The binder covered a stretch of β-sheet and its flanking loops on a DUF6392 family protein from an unclassified Pseudomonas. The sheet offered aromatic and charged side chains, with an acidic loop on one side and a proline-rich loop on the other.

Target sequence, possibly a single domain: MNITQVQGLLSSLGKQSDAIHVEGVHTQGPLLEMFEGDDVLSITPAPGIAMSFRSVGKVFDTLVFRLLKTYPEQVVYTGALPKPFKVAMSKAEVHELLGQPLEATGPIKMPDPLGQTGGWEAFALGHEKYPGVKVVVQYNASLDVFGLVFSLMDKHS

Starting 90-residue minibinder: SVEEIIELIEKIIKATEKDEDPEKAMSKLQSALKDLDNPLLADGIFDLMLILKEIRELIKDEPDPEKRAEQNKKDIETLKELIEVVKENN

Helix 2 of the binder lay along target residues F35 to V40, helix 3 crossed toward W120, and helix 4 reached P111. All structures and binding outcomes here were computed, and none was measured.

## Round 1: positions 34 and 48

The mutations were K to T at position 34, which lay against the like-charged target R54, and L to R at position 48, which rested on target P111 and L114. With both included, the binder was predicted to underperform its parent, the starting design, by far. No reliable pose emerged. A charge against that nonpolar loop may have been costly, but neither mutation was tested alone.

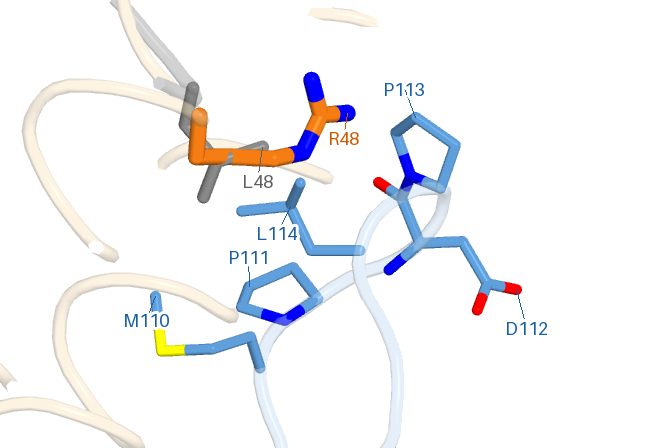
L to R at position 48 near target P111 and L114, with the old side chain gray, the new one orange and target residues blue. Dashes in these pictures mark polar contacts in a single prediction; only those that persist from model to model count as bonds in the text.

## Round 2: positions 39 and 89

P to Y at position 39 came with N to F at position 89. The proline had met target W120 and V136, and the asparagine I108. Predicted engagement was impaired. The binder shifted, its Y39 finding target E103 and A122 and its F89 no lasting partner, so the added bulk apparently did not fit the original seating.

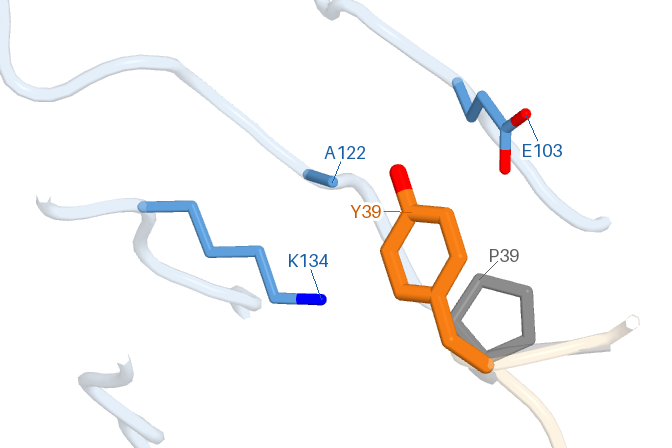
P to Y at position 39, with target E103, A122 and K134.

## Round 3: positions 23 and 48

E to P at position 23 replaced a residue touching target F35 and hydrogen-bonding to the E36 backbone, while L to I at position 48 altered the contact with P111 and L114. The modelled hold was looser. Binder I48 kept both partners and added M110, but P23 disengaged and helix 2 lost hydrogen bonds, perhaps the greater cost.

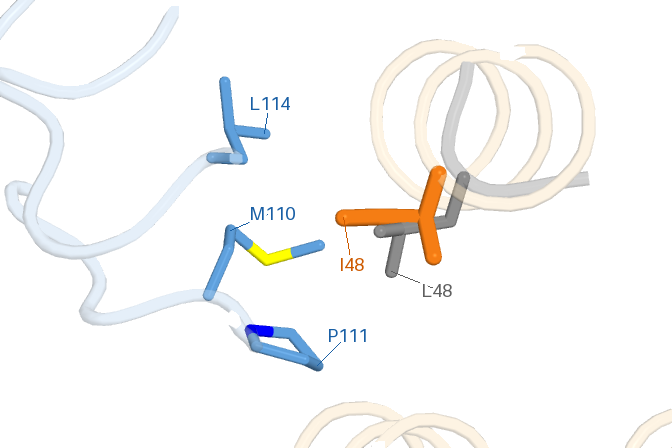
L to I at position 48, with target M110, P111 and L114.

## Round 4: position 53

K to E at position 53 reversed the charge of a residue that leaned on target F35 and bonded to the M34 backbone. This binder was predicted to track the parent closely and was not kept. The glutamate made no consistent contact and the pose moved, suggesting the lysine's interactions were dispensable or compensated.

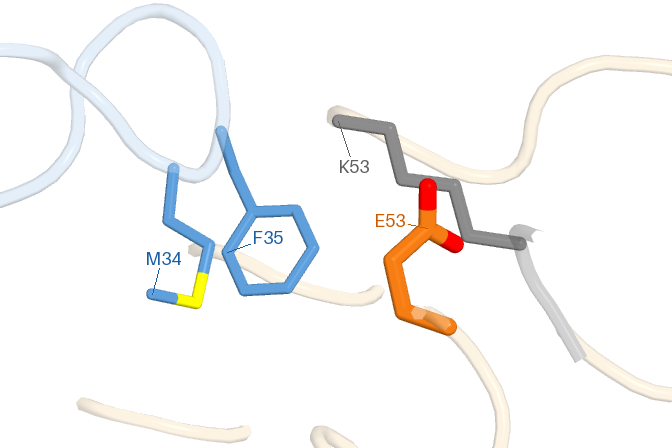
K to E at position 53, with target M34 and F35.

## Round 5: position 82

L to I at position 82 reshaped a helix 4 contact with target P111. Engagement was predicted to suffer. The isoleucine only grazed P111, and the shifted binder lost hydrogen bonds to the acidic loop. Branching nearer the backbone probably spoiled the fit.

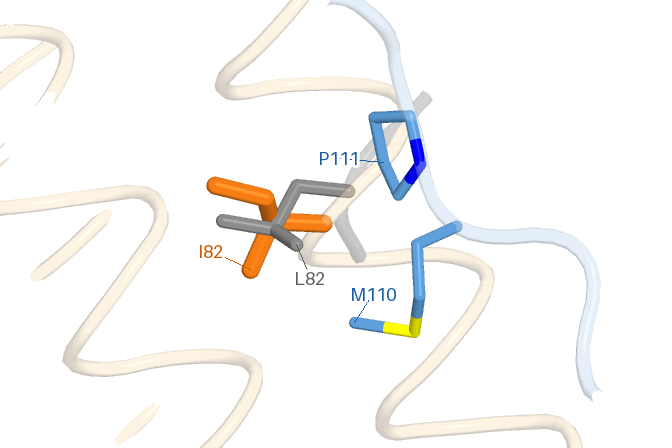
L to I at position 82, with target M110 and P111.

## Round 6: positions 40 and 43

L to F at position 40 was paired with D to S at position 43. The leucine had nestled among target I108, T117, G119, W120, Q138 and F146, and the aspartate had formed a salt bridge with R66. The computed hold loosened. Binder F40 moved toward target E103, T105 and A122, while S43 hydrogen-bonded to Q138. Either an oversized ring or the missing bridge could have been responsible.

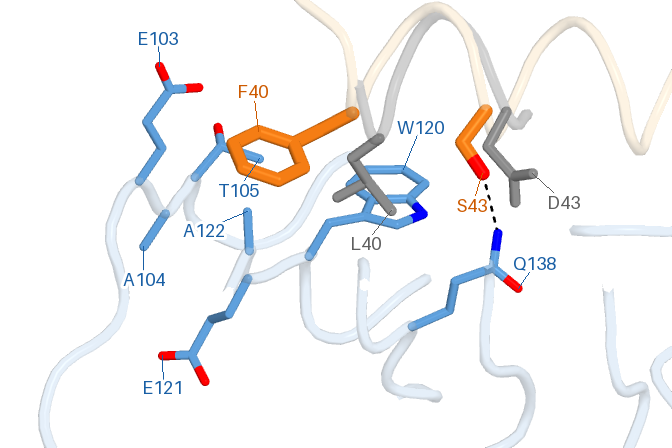
L to F at position 40 and D to S at position 43, with target E103, W120, A122 and Q138.

## Round 7: position 44

G to M at position 44 added a side chain where helix 3 had just brushed target M110 and L114. The binder was predicted to outbind its parent, and became the new parent. The methionine settled against target M110, plausibly filling a nonpolar gap. It also favors a helix more than glycine does.

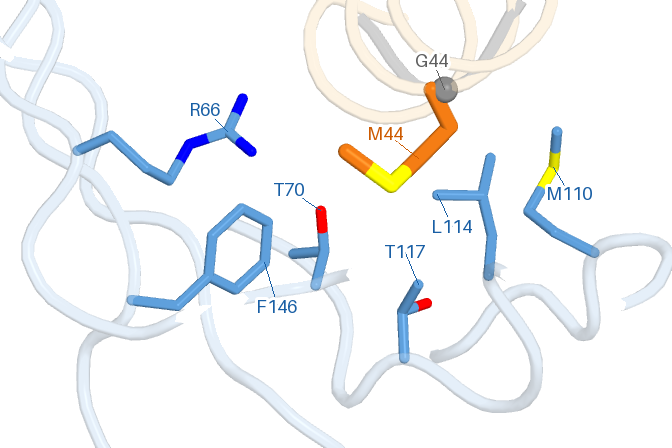
G to M at position 44, with target M110, L114, T117 and F146.

## Round 8: positions 41 and 46

L to R at position 41, then only skimming target I108, accompanied F to L at position 46, which lay on M34 and F35. Modelled engagement was impaired. Binder R41 hardly reached target W120 and L46 lost its partners, hinting that the aromatic ring had mattered, though the pairing left this open.

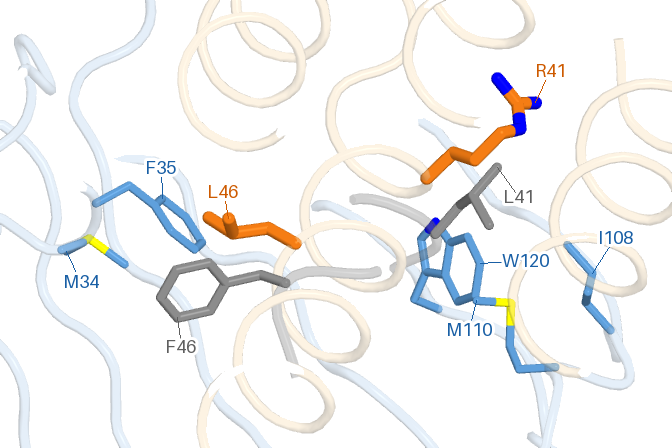
L to R at position 41 and F to L at position 46, with target M34, F35, I108 and W120.

## Round 9: position 40

L to K at position 40 replaced a leucine that, in this parent's model, only grazed target W120. The predicted hold was far looser. The lysine turned to target T105 and the A104 backbone, and the displaced binder lost its E23 contacts. Like phenylalanine earlier, it pointed elsewhere, suggesting this site suited a compact aliphatic residue.

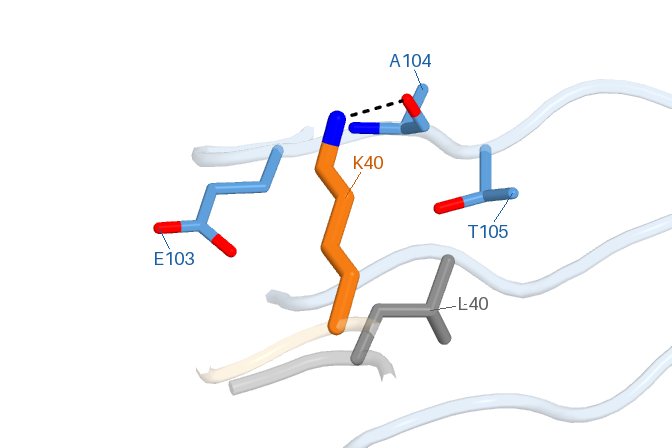
L to K at position 40, with target E103, A104 and T105.

## Round 10: position 38

N to P at position 38 changed the loop before helix 3, where the asparagine lightly touched target T105. The binder was predicted to fall far short of the parent. Proline made the same faint contact, so the interface did not explain this. The asparagine may have capped helix 3.

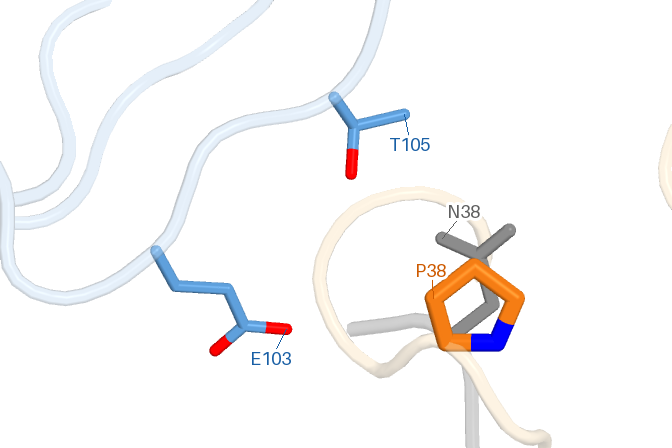
N to P at position 38, with target E103 and T105.

## Round 11: position 50

L to P at position 50 replaced a helix 3 residue resting on target M34 and F35. Computed engagement weakened. The proline retained only M34, and binder F46 also lost F35. Lacking an amide hydrogen, proline probably distorted the helix.

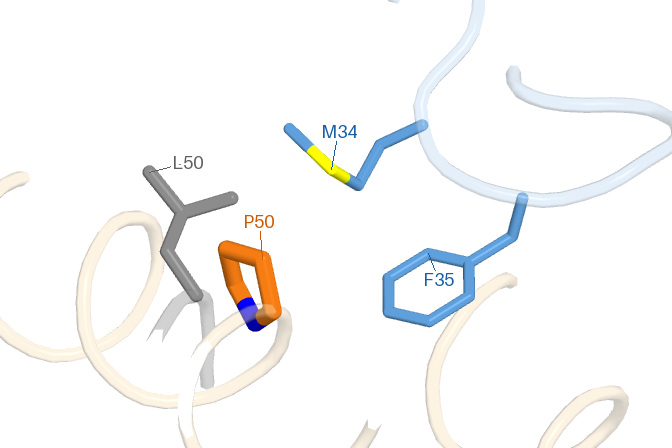
L to P at position 50, with target M34 and F35.

## Round 12: positions 24 and 37

K to R at position 24 and D to K at position 37 changed two residues without regular target contacts. The predicted hold was tighter, and both were carried forward. Binder R24 remained free, K37 just brushed target W120, and neighboring N38 now lay against that ring. These small differences hardly explained the gain, although added positive charge might have suited the acidic target.

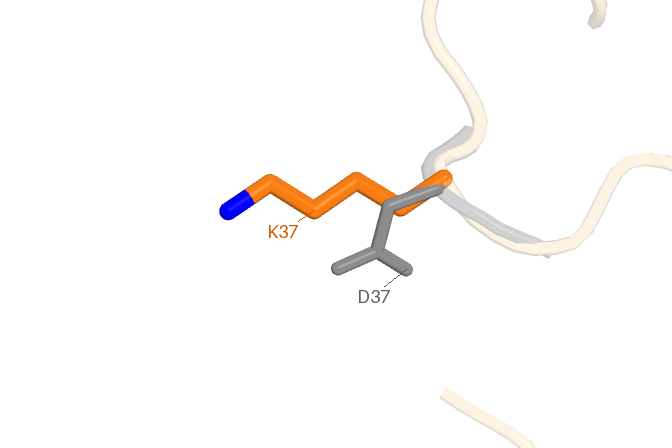
D to K at position 37, with no target residue near enough to draw.

## Round 13: positions 44 and 45

M to I at position 44 came with I to L at position 45. The methionine now spanned target M110, L114, T117 and F146, while the isoleucine scarcely met M110. With this pair, the binder was predicted to do far worse than the parent. No pose could be trusted. Isoleucine may have lacked methionine's reach, though position 45 could have contributed.

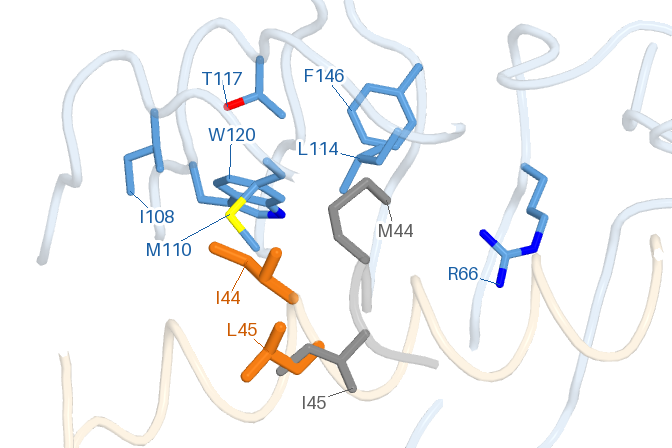
M to I at position 44 and I to L at position 45, with target M110, L114, T117 and F146.

## Round 14: positions 27 and 30

S to A at position 27 removed a hydroxyl bonded to the target backbone from E36 to D38, and Q to H at position 30 replaced a contact with F35 and D38. Predicted engagement was enhanced, making this the parent. Binder A27 sat against target F35 and D38, while H30 spread over M34, F35, D38 and V40 and hydrogen-bonded to D38. Binder R24 also gained a salt bridge to target E36. Together, the pair seemingly seated helix 2 more snugly.

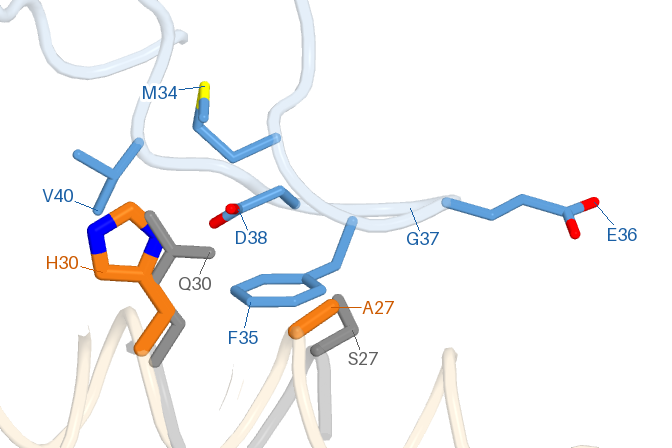
S to A at position 27 and Q to H at position 30, with target M34, F35, D38 and V40.

## Round 15: positions 31 and 53

The mutations were S to Y at position 31, which hydrogen-bonded to target D39 and R54, and K to I at position 53, which met M34 and F35. The modelled hold was looser. The pose shifted, binder Y31 only skimming target D39 and I53 keeping just F35. Since position 53 had tolerated glutamate, the bulky tyrosine was the likelier cause.

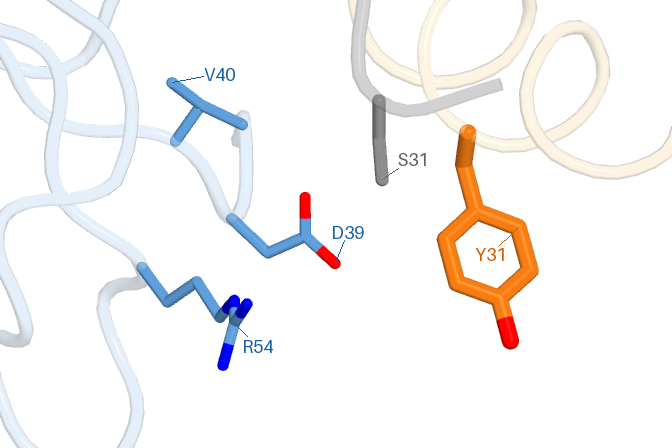
S to Y at position 31, with target D39, V40 and R54.

## Round 16: position 49

M to I at position 49 exchanged a residue lying against target F35. The binder was predicted to match the parent, which was retained. Isoleucine kept that contact, so either nonpolar shape apparently served.

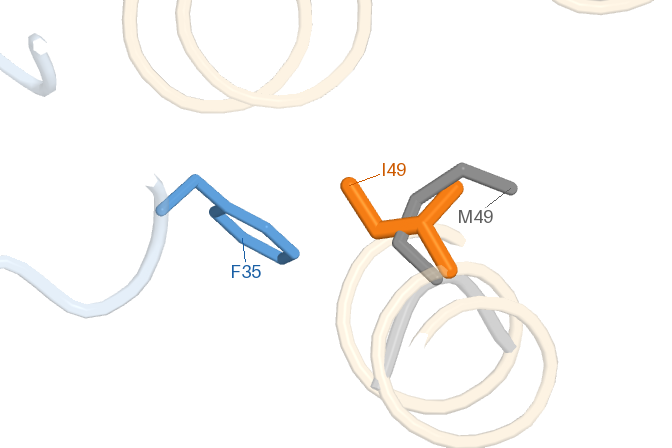
M to I at position 49, with target F35.

## The resulting design

The best design came from round 14 and carried R24, A27, H30, K37 and M44. It was predicted to bind far better than the start, with a confidently modelled interface.

Its sequence: SVEEIIELIEKIIKATEKDEDPERAMAKLHSALKDLKNPLLADMIFDLMLILKEIRELIKDEPDPEKRAEQNKKDIETLKELIEVVKENN

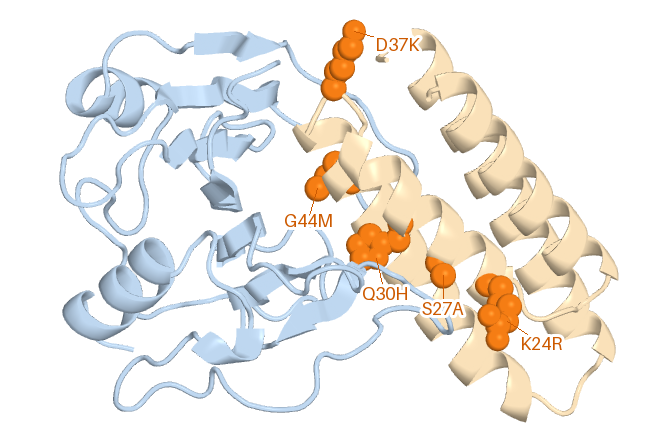
The final complex, with the target pale blue, the binder pale orange and the mutated side chains as orange spheres.

The predictions favored nonpolar cover for two target patches. At the first, binder L40 lay among target I108, W120 and F146, M44 reached M110, and L48 met P111 and L114. At the second, binder M26, F46, M49 and L50 surrounded target F35. Along the acidic loop, the preferred set was small residues at binder positions 27 and 31, histidine at 30 and arginine at 24, while binder D47 paired with target R66.

The models argued against charge or extra bulk at binder position 40, proline at 38 or 50, and isoleucine at 82. Positions 49 and 53 looked more forgiving, and preferences drawn from paired mutations remained tentative.